# Antibody mutations at the surface of a YopX domain

The target was a bacterial YopX protein domain-containing protein: MMIKDILGNYSIIGTNQNESDETYNGTLSLSLDEKNRIIAKWLINKSQEQFGVGFFKENILVINFNYVGDENNTYFGTVVYKCFTKDILEGFWSEEYGNPQFLGSENCFRIKDKKELPS

The starting antibody Fv, with its heavy (H:) and light (L:) chains each numbered sequentially, was: VH: QVQLVQSGAEVKKPGASVKVSCKAFGYTFTSFLMHWVRQAPGQGLEWVGWIFPAIDLTNYAQKFQGRVTMTRDTSISTAYMELSRLRSDDTAVYYCARDFFSPDEPEIWGQGTMVTVSS VL: DIQMTQSPSSVSASVGDRVTIACRASESVSNYLNWYQQRPGKAPQLLIYAASRLQSGVPSRFSGSGSGTDFTLTINSLQPEDFATYYCQQELNLRYTFGGGTKLEIK

Backbone model:
Amino acid sequence: MMIKDILGNYSIIGTNQNESDETYNGTLSLSLDEKNRIIAKWLINKSQEQFGVGFFKENILVINFNYVGDENNTYFGTVVYKCFTKDILEGFWSEEYGNPQFLGSENCFRIKDKKELPS
Amino acid sequence: QVQLVQSGAEVKKPGASVKVSCKAFGYTFTSFLMHWVRQAPGQGLEWVGWIFPAIDLTNYAQKFQGRVTMTRDTSISTAYMELSRLRSDDTAVYYCARDFFSPDEPEIWGQGTMVTVSS
Amino acid sequence: DIQMTQSPSSVSASVGDRVTIACRASESVSNYLNWYQQRPGKAPQLLIYAASRLQSGVPSRFSGSGSGTDFTLTINSLQPEDFATYYCQQELNLRYTFGGGTKLEIK
């Protein structure tokens, strides 16, 4: 599949980088900038915005992400998605200084609002 | 052709468990969400949950959390819903349904499985 | 989970009539709202997704509108096959809730 096939909006379900089984929800938006870089924007639990820049090769999407967290500090990490189809991404992630024994998870499912059916 | 074929009707006593199967034909079983929806006689539709068969990811309605387990066997393209500690108000037709992401891949429903819980 | 309230619970109407069915969500669901038709003894069938988009094969006499918390299904010029029960269903955050249903009966 090609980079243009995975662009658009996704509902996400993920788990944090710890031993807990607690999940988070949100959205992911994938687009291209004027130089055809992959731009990612997340909204996590209706409140936390995250931003990333990434690349796509052989059905693997890699995004370097960042967000502003506690104490007004910027946190960085990497997420890797396996693109099962153009509509479904299975991912794992780590913050730069996260506990190396755990990975976060994040599964993405395309939002139906991109389906267009002429009547 | 795409279809979902469910297991036959079940009669159970209160306190027992039931496991309904849903076999998929004509599409890639692991590329779509599979929902379970029930309908008590003369009543409305009620979402039970979904499973994503590729990775055994599930999401259950709050009402069923702790009593329902959704599983699958990808080698035979079959999804399962097991409901435990049955009560008389669990008497319903249980449907499986394939979700969709694009206009070329319509939503598909199974024929339904009647589960009757009586003493 | 988000609650969906449908009104009316039943409607009596004649072939050729226009019918409007309302659905209200307990919190905003944006446009993540579907409408289903269920004929007696049959599985539900999707009519409308994303609040206003007609599913393939659905006649143009069906239309949907609304966003946020308030949604409407409209059926223009009822046909005999339209006498069924209609459900709204939200899908925000991949969690799903149906409305209580609206039974459309022949007058």

Every structure and outcome here was predicted by computer, and none was tested experimentally.

## The heavy-chain loops around target Phe109

The first mutant changed H:leucine 33 to methionine, H:phenylalanine 52 to leucine and H:aspartate 99 to tryptophan, and came out far behind the starting design in the prediction. Originally, H:Leu33 and H:Phe52 both rested on target Phe109, while H:Asp99 formed a salt bridge with target Lys112. The mutant could not be placed reliably, so its new contacts were unknown.

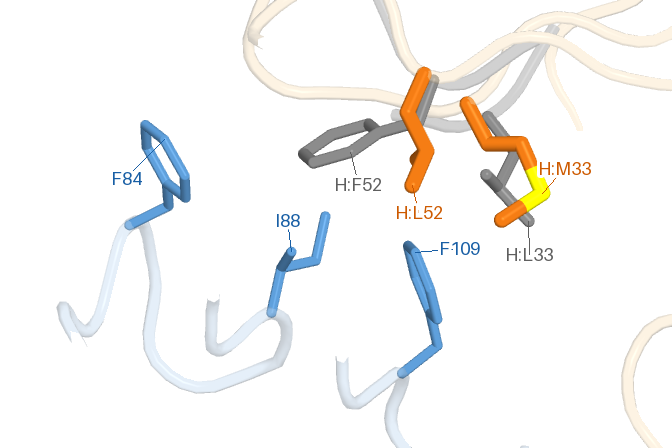
H:phenylalanine 52 to leucine and H:leucine 33 to methionine, overlaid on the earlier pose, with old side chains gray, new ones orange, and target Phe84, Ile88 and Phe109 blue. Dashes in these pictures mark polar contacts in a single prediction; the text follows the consensus of the predictions, so the two can differ.

Changing H:alanine 54 to isoleucine, H:phenylalanine 100 to aspartate, H:proline 103 to phenylalanine and L:glutamine 55 to tyrosine gave a much poorer predicted binder. H:Ala54 had lain against target Phe84, and H:Phe100 against target Lys112; the other two had made little or no contact. No dependable complex emerged to explain the loss.

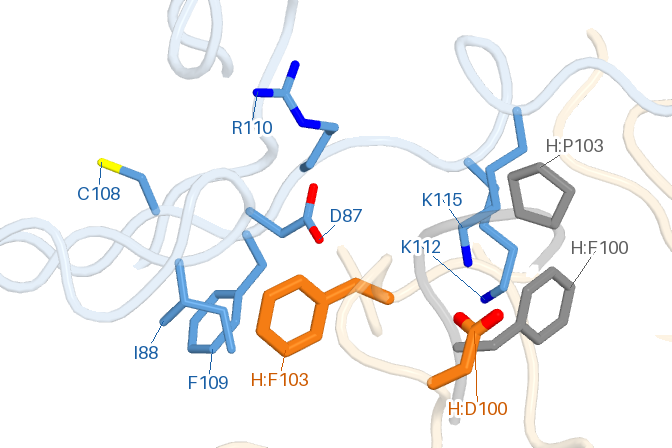
H:proline 103 to phenylalanine and H:phenylalanine 100 to aspartate, overlaid on the earlier pose near target Lys112 and Lys115.

With H:phenylalanine 52 to tyrosine and H:phenylalanine 101 to methionine, the design came out behind in the prediction. H:Tyr52 gained a hydrogen bond to target Glu90, but both it and H:Ala54 lost target Phe84. H:Phe101 had spanned target Asp87, Ile88, Phe109 and Arg110, whereas methionine reached only the first two. The new bond probably could not repay the lost aromatic packing.

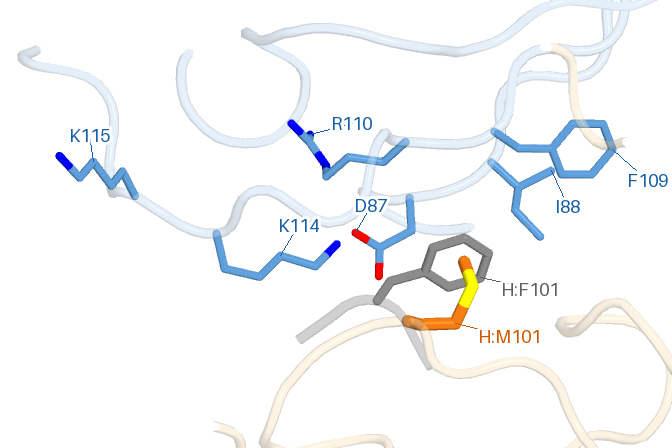
H:phenylalanine 101 to methionine, beside target Asp87, Ile88, Phe109 and Arg110.

## The light-chain loops and the rim

A mutant combining L:glutamate 27 to aspartate, L:glutamate 91 to glutamine and L:asparagine 93 to histidine was a far poorer predicted binder. L:Asp27 kept the salt bridge to target Lys46, and L:His93 still met target Asn25. Neutral L:Gln91, however, gave up the salt bridge to target Lys112, making that the likeliest cost.

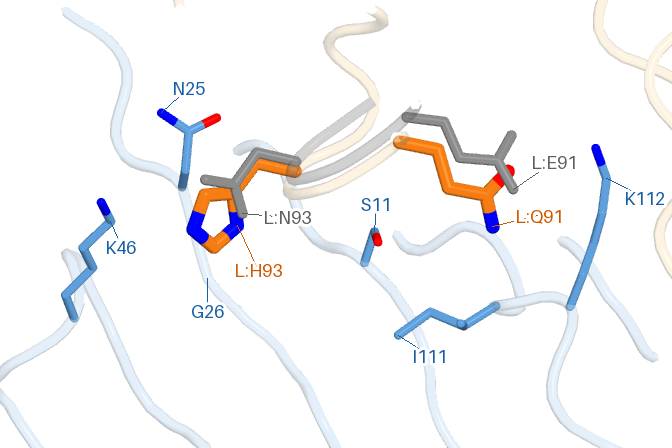
L:asparagine 93 to histidine and L:glutamate 91 to glutamine, with target Asn25 and Lys112.

Next came H:alanine 54 to tryptophan, H:phenylalanine 101 to tryptophan, L:serine 56 to leucine and L:asparagine 93 to tyrosine, which together came out behind in the prediction. H:Trp54 stayed on target Phe84, L:Tyr93 added target Gly26 and Lys46, and L:Leu56 stayed clear. But H:Trp101 retained only target Asp87, suggesting that its larger ring fitted less well.

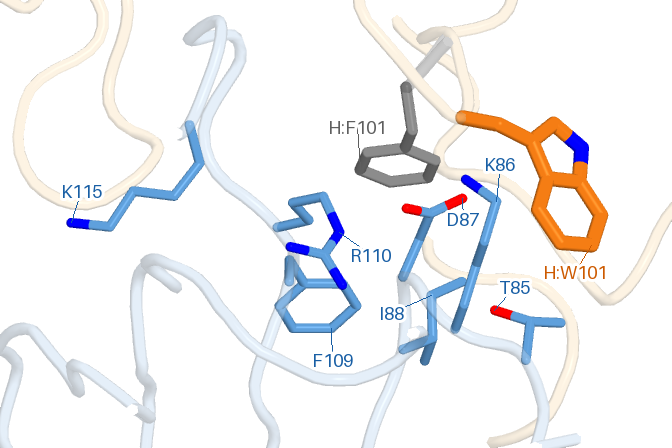
H:phenylalanine 101 to tryptophan, near target Asp87, Ile88, Phe109 and Arg110.

The prediction was about level for H:isoleucine 55 to arginine, L:tyrosine 49 to isoleucine, L:glutamate 91 to tyrosine and L:asparagine 93 to glutamine. H:Arg55 traded contact with target Phe84 for a salt bridge to Glu90, though close to the target's positive Lys82. L:Tyr91 replaced the salt bridge to target Lys112 with a hydrogen bond to its backbone, and L:Gln93 lost target Asn25. Gains and losses may have cancelled, and the starting design remained the running best.

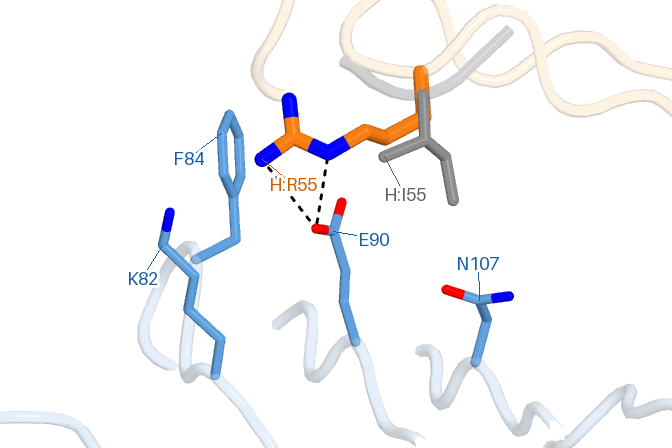
H:isoleucine 55 to arginine, among target Lys82, Phe84 and Glu90.

Mutating H:serine 31 to glutamate and L:tyrosine 32 to asparagine produced a better predicted binder. Serine had only grazed target Thr85, and the longer glutamate settled against it. L:Asn32 largely let go of target Ile111, while L:Arg53 picked up target Lys114. Either mutation could have been responsible, and both entered the running best.

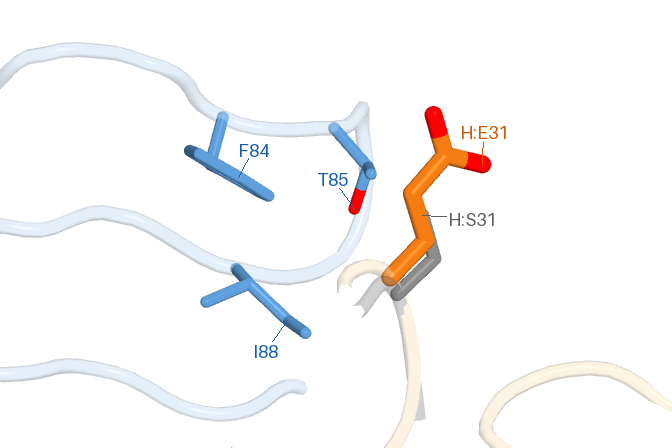
H:serine 31 to glutamate, beside target Phe84, Thr85 and Ile88.

Against that design, H:asparagine 59 to leucine, L:asparagine 93 to glutamine and L:leucine 94 to methionine came out roughly even in the prediction and were not kept. L:Met94 covered target Ser11, Ile13 and Phe109 as leucine had, so another nonpolar chain seemed acceptable there. H:Leu59 remained marginal, and L:Gln93 loosened from target Asn25.

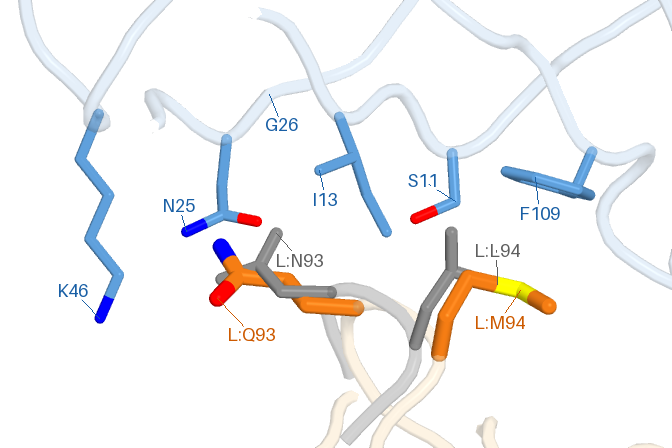
L:leucine 94 to methionine and L:asparagine 93 to glutamine, with target Ser11, Ile13, Asn25 and Phe109.

## CDR-H3 and its neighbours

The pairing of H:phenylalanine 100 to isoleucine with H:phenylalanine 101 to tryptophan came out far behind in the prediction. H:Ile100 still leaned on target Lys112 but lacked the backbone hydrogen bond present in the running best, and H:Trp101 lost target Arg110. Tryptophan again covered less of this patch, although the two effects could not be separated.

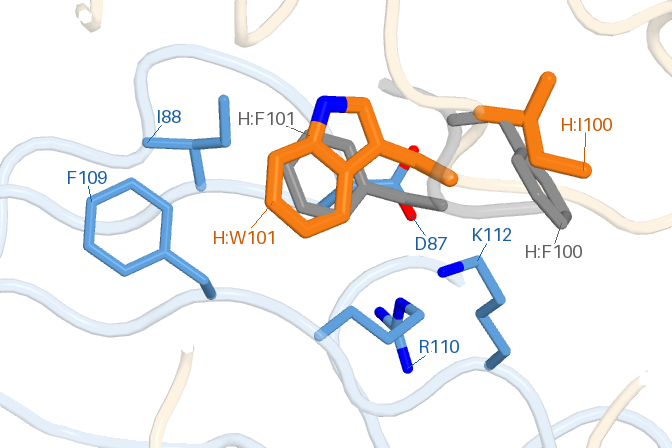
H:phenylalanine 101 to tryptophan and H:phenylalanine 100 to isoleucine, near target Phe109, Arg110 and Lys112.

Changing H:leucine 33 to glutamine, H:aspartate 56 to glycine and H:serine 102 to aspartate made a much poorer predicted binder. The antibody sat differently: H:Gln33 left target Phe109 and hydrogen-bonded to Asn25, while H:Asp102 paired with target Lys114. Position H:56 made no lasting contact either way. Putting a polar group into the hydrophobic centre may have unsettled the original arrangement.

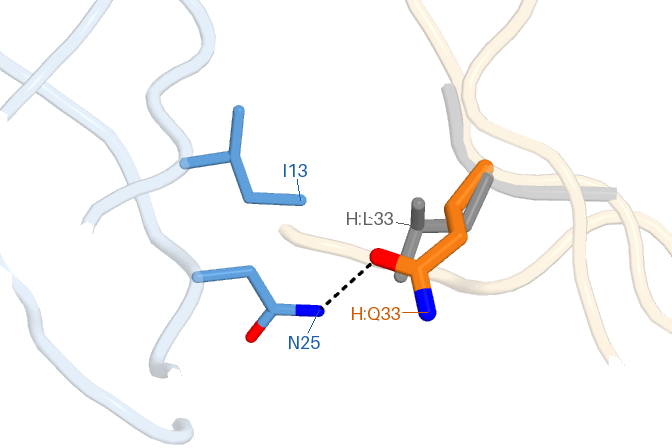
H:leucine 33 to glutamine, with the old binder overlaid on the new pose near target Ile13 and Asn25.

Another mutant carried H:phenylalanine 52 to tyrosine, H:aspartate 99 to serine, H:phenylalanine 101 to leucine and L:leucine 94 to glutamine, and it fell far behind in the prediction. The aspartate had paired with target Lys112, and the other replaced residues had all touched target Phe109. Disturbing that cluster was a plausible cause, but the modelled placement was too uncertain to tell.

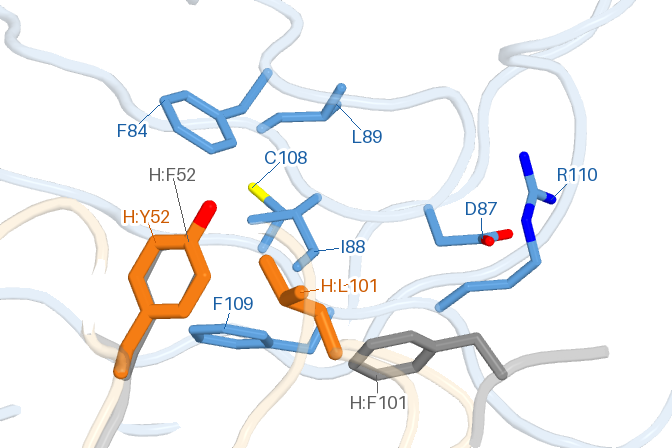
H:phenylalanine 101 to leucine and H:phenylalanine 52 to tyrosine, overlaid on the earlier pose beside target Phe84, Ile88 and Phe109.

Together, H:threonine 30 to tryptophan, H:aspartate 99 to tyrosine and L:tyrosine 49 to tryptophan yielded a far poorer predicted binder. H:Trp30 merely brushed target Phe84, where threonine had packed, and H:Tyr99 touched target Lys112 without the former charge pairing. L:Trp49 added target Asp113, but L:Glu91 and L:Leu94 each lost some packing. The extra bulk apparently did not improve the fit.

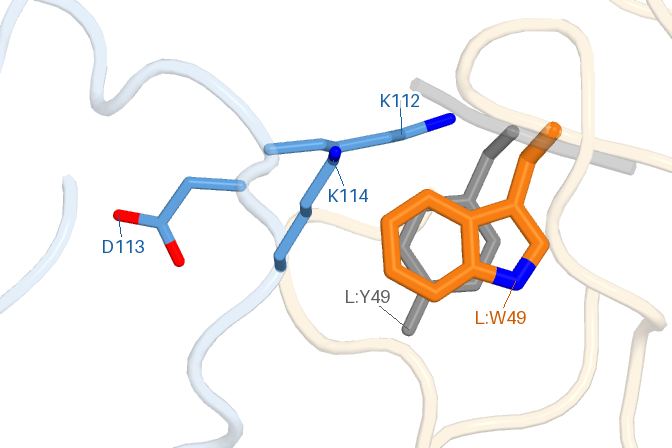
L:tyrosine 49 to tryptophan, alongside target Lys112, Asp113 and Lys114.

With H:phenylalanine 101 to histidine, H:serine 102 to glutamine, H:proline 103 to tryptophan and L:arginine 53 to asparagine, the design came out behind in the prediction. H:His101 moved from the target's Phe109 patch to Ile111 and Lys112, and H:Gln102 took over target Asp87 and Ile88. H:Trp103 and L:Asn53 gained hydrogen bonds, while target Lys112 exchanged H:Asp99 and L:Glu91 for H:Asp104. These new contacts seemed an inadequate substitute for the old.

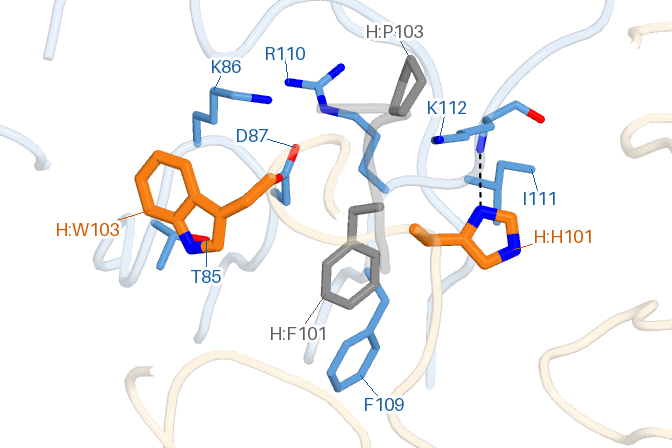
H:phenylalanine 101 to histidine and H:proline 103 to tryptophan, with target Thr85, Asp87, Phe109 and Lys112.

## The flanks at target Glu90 and Ser11

The combination of H:isoleucine 55 to histidine, L:asparagine 32 to isoleucine, L:tyrosine 49 to arginine and L:leucine 94 to histidine was a much poorer predicted binder. H:His55 gained a hydrogen bond to target Glu90 and L:Arg49 a salt bridge to target Asp113, while L:Ile32 found no stable partner. L:His94 bonded to the backbone of target Arg110 but abandoned Ser11 and Ile13, and H:Phe101 lost target Phe109. The lost packing probably outweighed the polar gains.

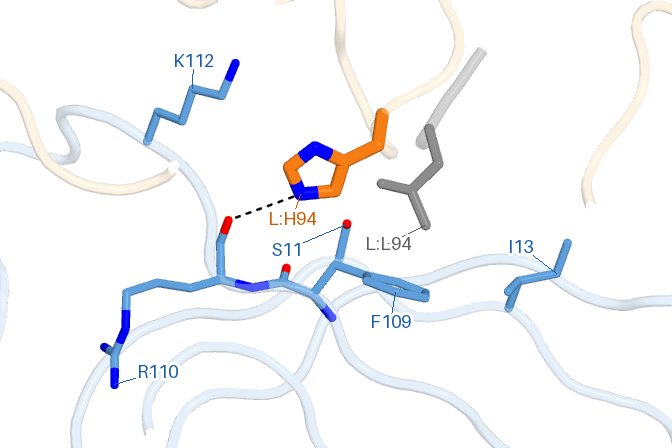
L:leucine 94 to histidine, near target Ser11, Ile13, Phe109 and Arg110.

Mutating H:isoleucine 55 to arginine, H:serine 102 to threonine, L:asparagine 32 to arginine and L:glutamine 55 to arginine put the design ahead in the prediction. H:Arg55 added a salt bridge where isoleucine had simply touched target Glu90. L:Arg32, longer than asparagine, regained target Ile111 and hydrogen-bonded to Ser11. H:Thr102 made only glancing contacts and L:Arg55 no steady ones, so the new polar bonds offered the likeliest explanation. All four mutations joined the running best.

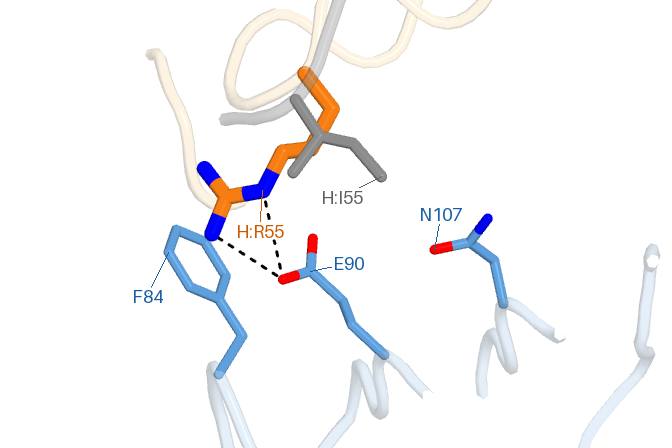
H:isoleucine 55 to arginine, beside target Phe84, Glu90 and Asn107.

## Around target Lys112

A mutant with H:leucine 33 to valine, H:aspartate 99 to asparagine and L:serine 28 to lysine came out far behind in the prediction. H:Val33 still reached target Phe109, but H:Asn99 lost the salt bridge to target Lys112, and L:Lys28 lost a faint contact with target Lys46. The missing negative charge, the shorter valine or the added lysine could each have contributed.

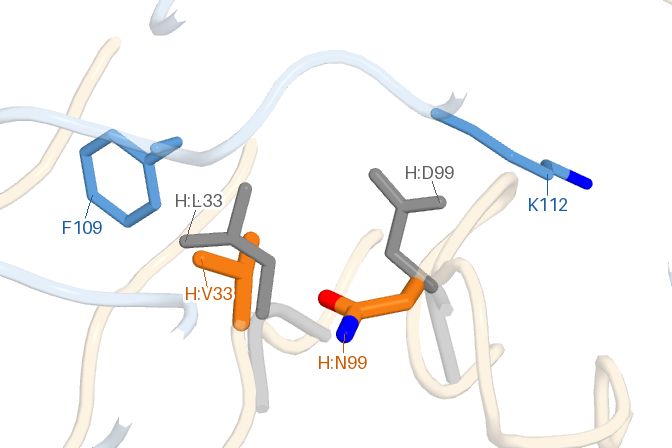
H:leucine 33 to valine and H:aspartate 99 to asparagine, with target Phe109 and Lys112.

Changing H:phenylalanine 100 to isoleucine, H:proline 106 to glutamate and L:arginine 95 to isoleucine gave a better predicted binder, which became the running best. H:Ile100 lay against target Lys112 as phenylalanine had, and the other two positions stayed off the target. H:Asp99 even lost its salt bridge, so the contacts did not explain the gain. The result did suggest that H:Trp101 had been the greater burden when paired with H:Ile100 earlier.

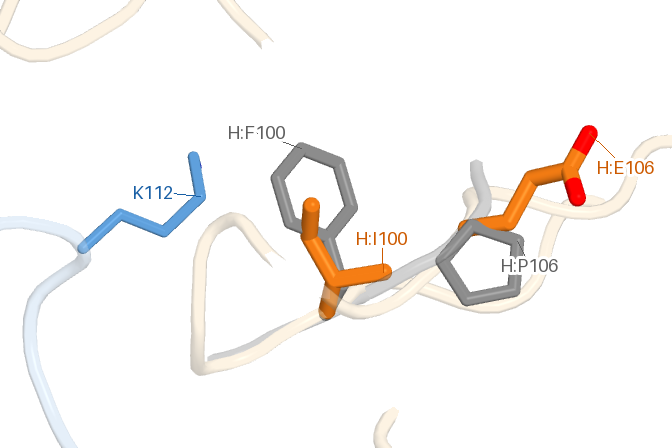
H:phenylalanine 100 to isoleucine and H:proline 106 to glutamate, shown with target Lys112.

## The whole interface

That design was the best overall and a far better predicted binder than the start. It carried H:Glu31, H:Arg55, H:Ile100, H:Thr102, H:Glu106, L:Arg32, L:Arg55 and L:Ile95.

Its sequence was: VH: QVQLVQSGAEVKKPGASVKVSCKAFGYTFTEFLMHWVRQAPGQGLEWVGWIFPARDLTNYAQKFQGRVTMTRDTSISTAYMELSRLRSDDTAVYYCARDIFTPDEEEIWGQGTMVTVSS VL: DIQMTQSPSSVSASVGDRVTIACRASESVSNRLNWYQQRPGKAPQLLIYAASRLRSGVPSRFSGSGSGTDFTLTINSLQPEDFATYYCQQELNLIYTFGGGTKLEIK

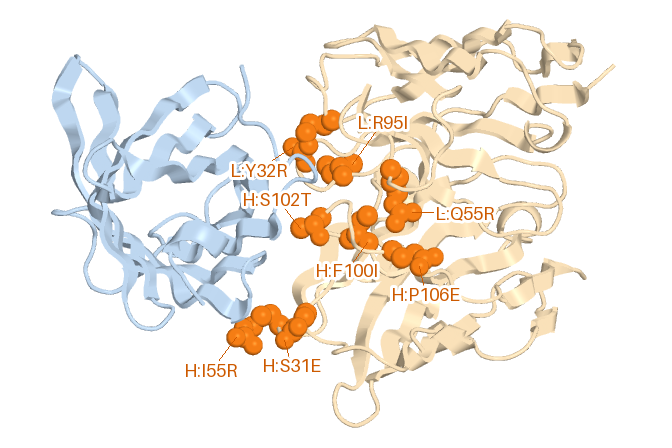
The whole final complex, with the target pale blue, the binder pale orange and side chains that differ from the start as orange spheres.

The predictions favored a hydrophobic centre over target Phe109, Ile88, Phe84 and Ile13, built from phenylalanines at H:52 and H:101 and leucines at H:33, H:57 and L:94. Methionine appeared tolerable at L:94. Around that centre, they favored designs with long polar side chains: H:Glu31 against target Thr85, H:Arg55 paired with target Glu90, and L:Arg32 reaching target Ser11 and Ile111.

Near target Lys112, they favored a nonpolar residue at H:100 and acids at L:91 and H:99, although tyrosine at L:91 appeared in a mutant that held level. Every mutant replacing H:Asp99 fell far behind, even though its salt bridge was absent from the best design.

Because mutations always came in groups, these preferences remained inferences. The predictions argued most consistently against replacing H:Leu33, H:Phe52, H:Asp99 or H:Phe101, putting polar residues at L:94, or gaining a hydrogen bond at the expense of the central packing.